Designing an antibody Fv against a Bradyrhizobium GIY-YIG nuclease family protein

The target is a GIY-YIG nuclease family protein from Bradyrhizobium: MPPYHQRDLQRQSEVPGPLVYLISTDNPEFVKIGFTTRLEGRLKSLQTASHVEPTVHLTIPGTVSLERELHRRFEAARYNREWFRLTEEIKTFIAAEGRG

The starting Fv, numbered sequentially along each chain, is: VH: EVKLQQSGAELARPGTSVKLSCKASGYTFNNGWMQWIKQRPGQGLEWIGAVNIYIDVTRFSQKFKGKATLTADKSSSTAYMQLSSLSSEDSAVYFCARRDQRIVASNNWGFVYWGQGTSVTVSA VL: DIVMTQSQKFMSTSIGDRVSITCKASQNIGNNLAWYQQKPGQSPKLLIYSATNRHTGVPDRFIGSESGTDFTLTISNMQSEDLADYFCQQASKITSAFGAGTKLELK

In silico complex, binder last:
């Protein structure tokens, strides 16, 4: 496998740099709010762990600082660690920040 | 491969309603949003609105509030648009469309996948 | 609502020519602009996203550029298959808008 030049040249849409993501897996009532520098790899890992194709509700440029801010903002909805109940507040945030 | 399959042509009388459908298949990483676009004969494209199939949230162009109602059935991955109080102004081809969610870093992706269009004709 | 203006409804051109189609946003949208090609009886096809990036499979002769709120789609060596309608789109958020379109014709 020629991993080096194919990755760099053909994956123009792959984002170098940090993203904050909001996704669901098997239970659509919950959303994970997390941080990654490589979203595609993170999604494959989540698909493997959950055995379902993840639904990506939102990605936004940002660092762990933004992730922590969102965790604080949505604290009342927290189910565990990085998972939150998909409340009306979070749906409104997704719709306001999303690109559709 | 991603496919958007739209329902068949509609012929309707003024003052009635029609409901159009768009079934999505073949997605790998799905964000749930379905877009709807109107095109009158010989005219440009008008964005109507969008519905998220999974979280049941909608957004509309101001022009189409009250004219269009967007709904979805998650279990069949199908989005619906109902057009109410039809008039000749509603005669058009209506497209559904989606972005390519595999391109996740850009804030400004366009609509990569388009349905074939559904023709609606409103005549007395 | 953001209005996208394509002031040129029709443009006459010849095979091999350099053609520029313009689009102006009513307010600052950054690079959140897409260009589409549509031929009669077909669905639109994405050409350019992020104002300057070609979508997969789009020939190199299609060039997107921007200056402030002015956006340009340039076809550097016009081919017969490029005769179509061209639309710009503001794509910054879920709420979106298209320009009225520009039809590219021979002569």

All structures and outcomes here are computational predictions, judged at the binding interface, and none is measured.

1. The combination VH F29->K + VL S92->D + VL I94->N is predicted to be beneficial and becomes the parent. The Fv shifts, and VH position 29 trades packing against target L43 and P54 and a backbone hydrogen bond to target E53 for one to target T55. VL N94 gives up the isoleucine's packing on target G98 to G100, but its amide bonds to the backbone of target A95 and A96. VL D92 finds no lasting partner. The new polar contacts may help, although no substitution can be credited separately.

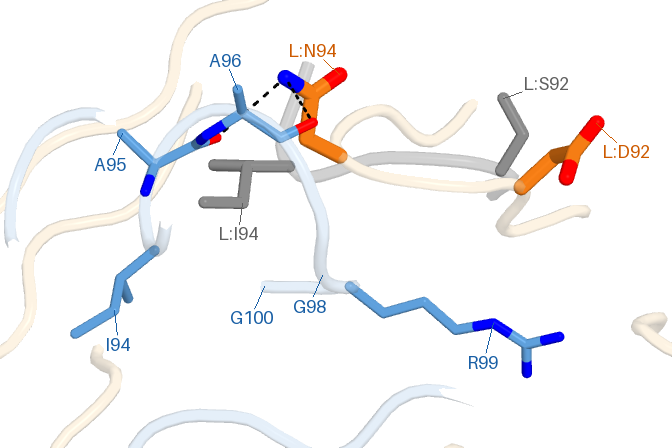
VL I94->N + VL S92->D near target I94 to A96 and G98 to G100, with old side chains in gray, new ones in orange and target residues in blue. Each close-up shows one of several predicted models, with close polar atoms joined by dashes; the discussion ignores those that don't recur across predictions.

2. VH V57->T is predicted to be strongly deleterious and is discarded. The valine, in CDR-H2, rests against target K91 and A95, whereas the variant cannot be placed reliably. Threonine has nearly the same shape, which suggests that a hydroxyl is poorly tolerated against these nonpolar surfaces.

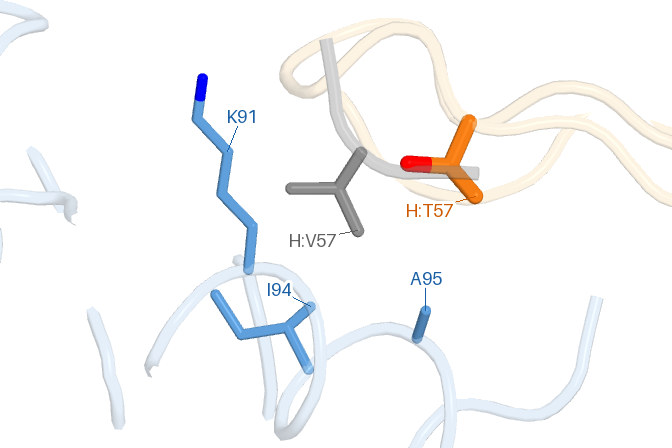
VH V57->T beside target K91, I94 and A95.

3. VH I55->H markedly underperforms in silico, so the parent stays. The isoleucine lies against target H57, L86 and I94, and with histidine no dependable binding mode emerges. A flat, polar ring is probably a poor match for this largely hydrophobic patch.

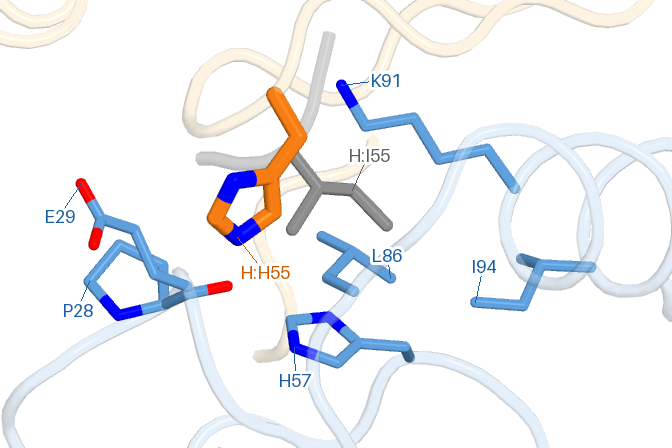
VH I55->H, overlaid on the parent's pose, with target H57, L86, K91 and I94.

4. With VH R99->L, the Fv is predicted to bind much more weakly, and arginine is retained. This CDR-H3 residue touches the terminal target G100 and hydrogen-bonds to its backbone. Leucine is shorter and has no side-chain donor, which may explain why the variant's placement is uncertain.

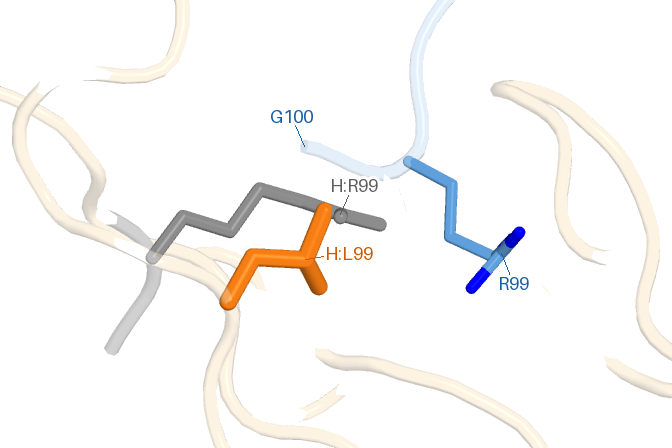
VH R99->L near target R99 and G100.

5. VH I55->V is predicted to be highly deleterious and is dropped. The parent's packing against target H57, L86 and I94 gives way to a poorly defined complex. Valine keeps the branching and hydrophobicity but is one carbon smaller, so the patch seems to need the isoleucine's full reach.

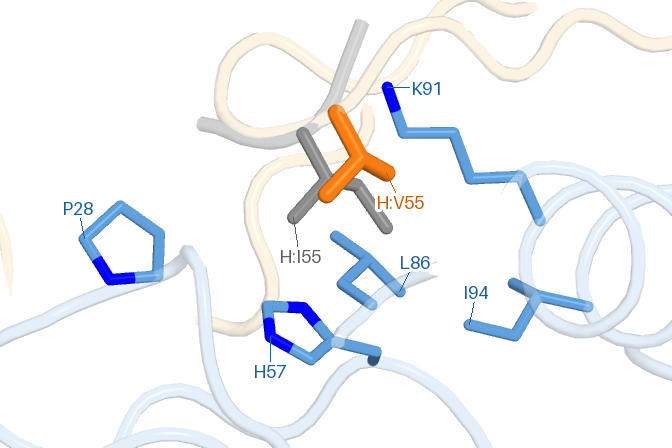
VH I55->V, overlaid on the parent's pose, with target H57, L86 and I94.

6. VH Y54->V greatly outperforms the parent in silico and is carried forward. Tyrosine leans on target T55, while valine settles against target P28 and H57. Elsewhere, VH K29 meets target E53, VH N31 bonds to the backbone of target G100, and VL D92 forms a salt bridge with target R99, which VH R59 no longer touches. The compact side chain may let the whole Fv seat better.

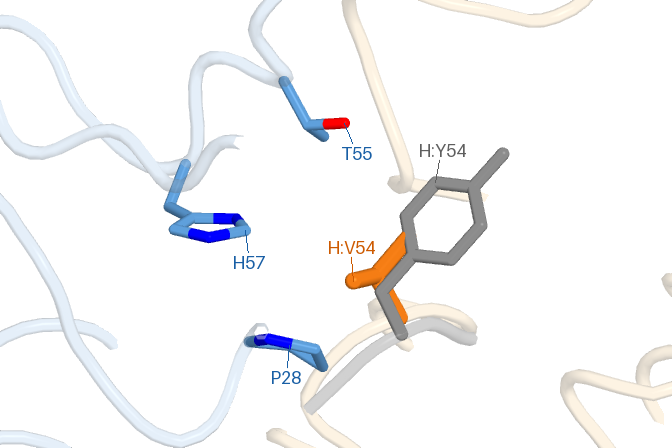
VH Y54->V among target P28, T55 and H57.

7. For VH I55->F, the prediction is much weaker binding, and the parent stands. The isoleucine still contacts target H57, L86 and I94, but the variant has no reliable orientation. With histidine, valine and phenylalanine all disfavored, this site appears to select for shape as well as hydrophobicity.

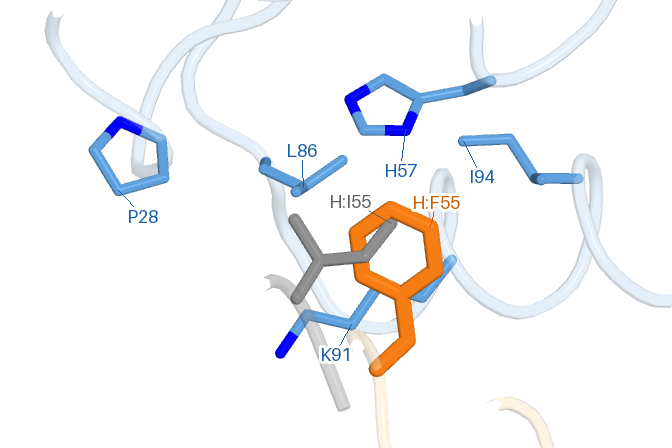
VH I55->F beside target P28, H57, L86, K91 and I94.

8. The pair VH W33->R + VL N94->K is predicted to be strongly deleterious and is not kept. In the parent, VH W33 bonds to the backbone of target H57 and lies against target I94 and G100, while VL N94 bonds to the backbone of target A95 and A96. The variant yields no trustworthy complex. Flexible, positively charged side chains may replace these contacts poorly, though this step does not separate their effects.

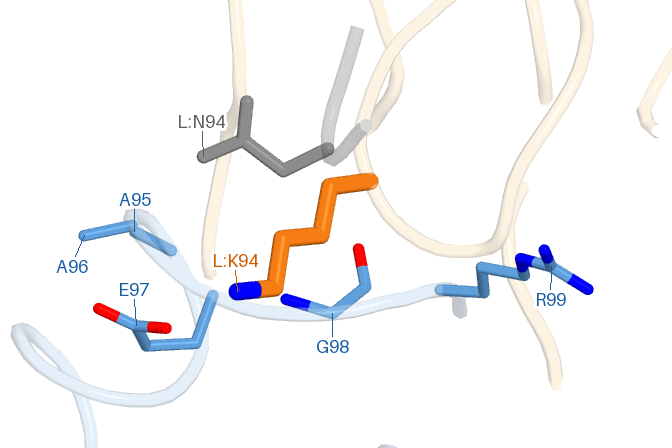
VL N94->K, overlaid on the parent's pose, with target A95 to R99.

9. VH N31->M + VH V54->N + VL I29->Y underperforms by a wide margin in silico, leaving the parent unchanged. Methionine removes the amide that bonds to target G100, and asparagine puts a polar group where valine meets target P28 and H57. VL I29 has no persistent target contact, so tyrosine might act through loop shape. The variant's placement is unresolved, and any of the three could be responsible.

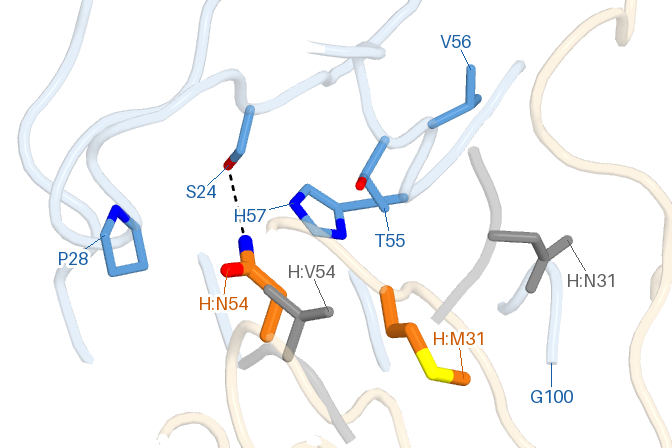
VH V54->N + VH N31->M with target P28, T55, V56, H57 and G100.

10. VL N94->W is predicted to bind more weakly and is set aside. The hydrogen bonds to the backbone of target A95 and A96 disappear, and tryptophan finds no stable contact. The Fv moves, bringing VH W109 against target Q12 but breaking the bonds from VH N31 to target G100 and from VH R59 to target I94. A small polar residue seems better suited to this helix end.

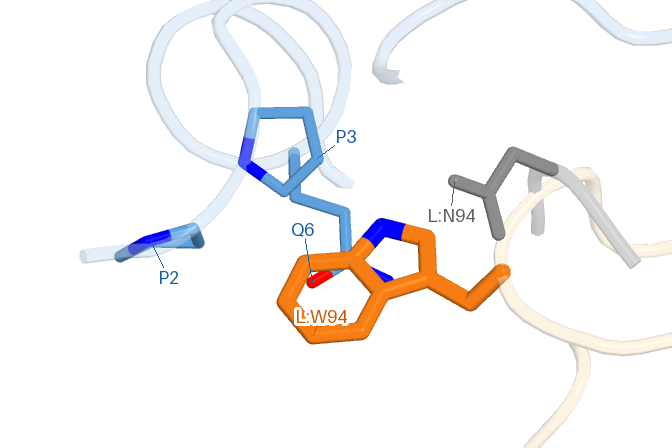
VL N94->W, with the parent overlaid on the new pose, and target P2, P3 and Q6.

11. VH W33->T is predicted to be severely deleterious, so tryptophan stays. Threonine is probably too short both to bond to target H57 and to cover target I94 and G100, and no clear binding mode is found. Losing the indole is costly by itself, which could also account for step 8.

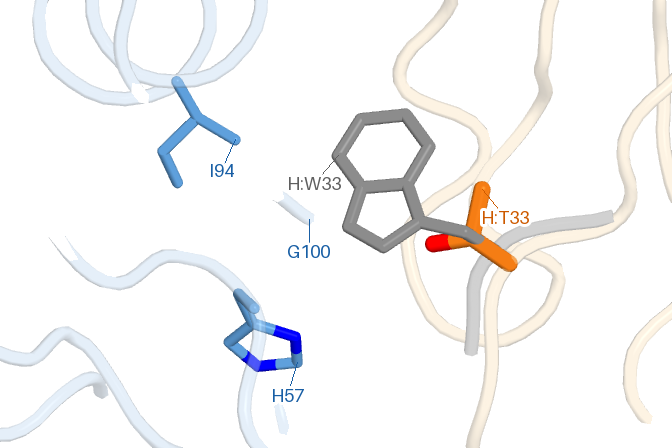
VH W33->T, overlaid on the parent's pose, with target H57, I94 and G100.

12. With VH N30->T + VH R59->E + VH R99->Y, predicted binding is far weaker, and the parent is kept. VH N30 ordinarily bonds to target E53 and V56, VH R59 to the backbone of target I94, A95 and E97, and VH R99 to that of target G100. The variant cannot be positioned with confidence. Glutamate cannot donate to backbone carbonyls, but step 4 shows that replacing VH R99 alone can be costly, so the cause remains open.

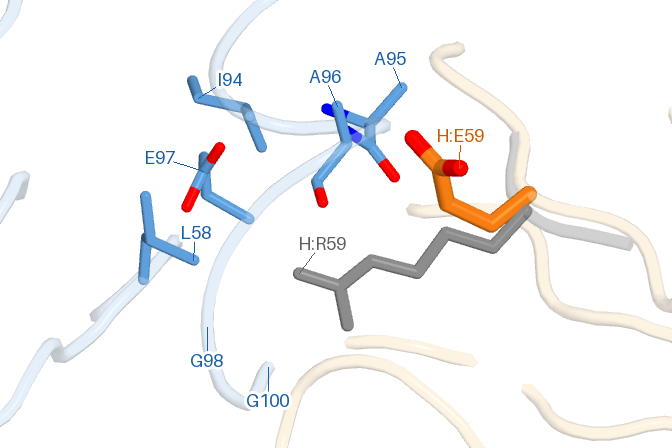
VH R59->E, overlaid on the parent's pose, with target I94 to G98 and G100.

13. VH V57->L + VH I103->T + VL D92->T substantially underperforms in silico and is discarded. Leucine keeps contact with target K91 and I94 but misses target A95, and VH position 103 loses a glancing contact with target G100. VL T92 exchanges the salt bridge to target R99 for a main-chain bond with target G100. VL K93 gains a salt bridge to target E97, while VH W33 leaves target I94. The losses apparently outweigh the gains, though no single substitution can be blamed.

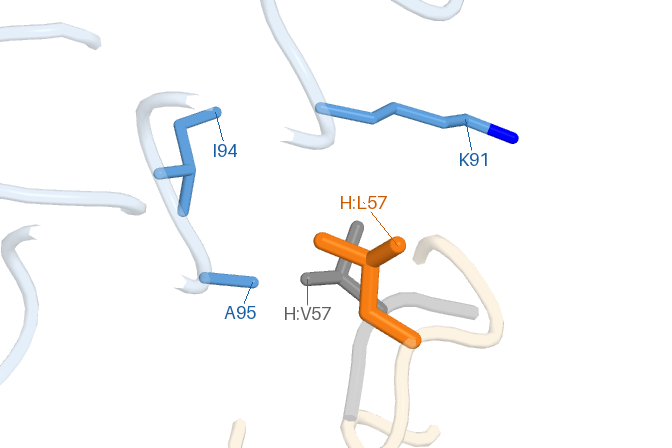
VH V57->L beside target K91, I94 and A95.

14. The set VH Y27->V + VH V54->L + VH N107->L is predicted to be neutral, and the parent remains. VH position 27 loses its hold on target E53, and VH position 107 grazes target R99 instead of target S13 and E14. VH L54 keeps target P28 and H57 and adds target T55. As the Fv shifts, VH N52 gains a bond to target H57 and VH N30 loses its bond to target V56. These changes may offset one another.

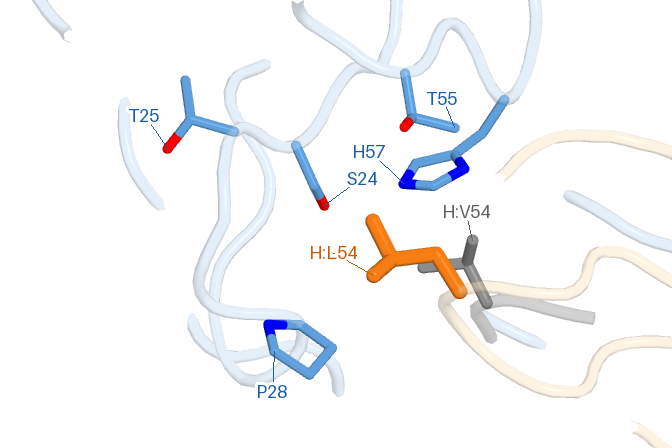
VH V54->L among target S24, T25, P28, T55 and H57.

15. VH R59->I + VL N32->I is predicted to bind more tightly and is adopted. VH I59 gives up the arginine's hydrogen bonds and lies against target A95 and G98, while VL I32 loses the asparagine's bond to target R99. New hydrogen bonds join VH Q35, N52 and R99 to target G100, H57 and R99, respectively, although VH N31 releases target G100. The new packing and bonds may repay the losses, but neither substitution is tested alone.

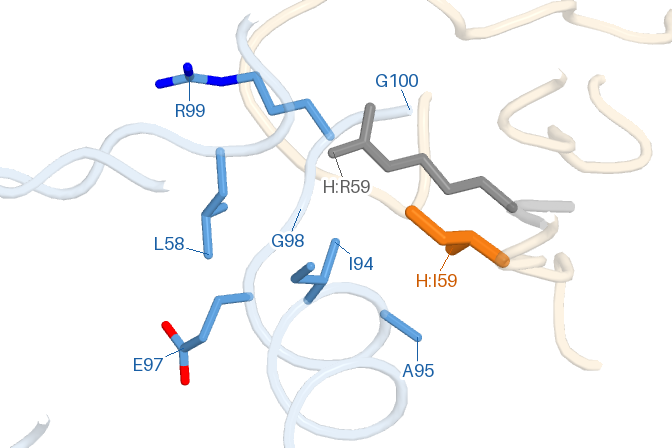
VH R59->I with target I94, A95 and E97 to G100.

The best design comes from step 15 and is predicted to bind far more tightly than the starting Fv. It carries VH F29->K + VH Y54->V + VH R59->I + VL N32->I + VL S92->D + VL I94->N.

Its sequence is: VH: EVKLQQSGAELARPGTSVKLSCKASGYTKNNGWMQWIKQRPGQGLEWIGAVNIVIDVTIFSQKFKGKATLTADKSSSTAYMQLSSLSSEDSAVYFCARRDQRIVASNNWGFVYWGQGTSVTVSA VL: DIVMTQSQKFMSTSIGDRVSITCKASQNIGNILAWYQQKPGQSPKLLIYSATNRHTGVPDRFIGSESGTDFTLTISNMQSEDLADYFCQQADKNTSAFGAGTKLELK

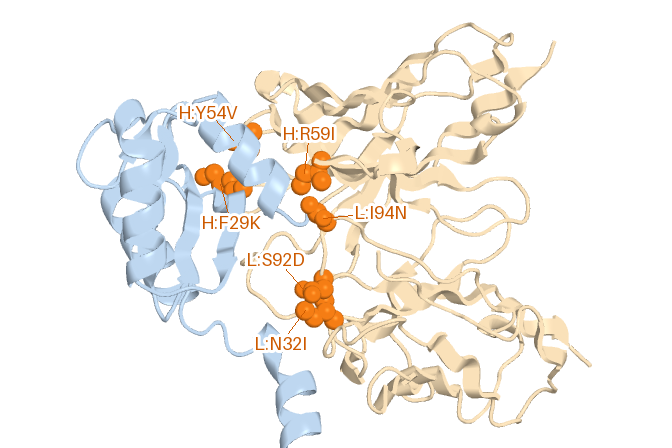
The final complex, with the target in pale blue, the binder in pale orange and side chains that differ from the start as orange spheres.

Against this target, the predictions favor closely fitted aliphatic side chains in CDR-H2. These are isoleucine at VH 55 against target H57, L86 and I94, valine at VH 57 against target K91 and A95, and valine, or possibly leucine, at VH 54 against target P28 and H57. They also favor keeping VH W33, which spans target H57, I94 and G100, and VH R99, which donates hydrogen bonds to the target's C-terminal backbone.

Around this core, VH Y27, K29 and N30 engage the target stretch from E53 to V56, and the acidic VL D92 pairs with target R99. VH K29, VH I59, VL I32, VL D92 and VL N94 all enter in beneficial combinations, so their individual worth is less certain. The clearest things to avoid are a smaller or aromatic residue at VH 55, threonine at VH 33 or 57, leucine at VH 99, tyrosine at VH 54 and tryptophan at VL 94.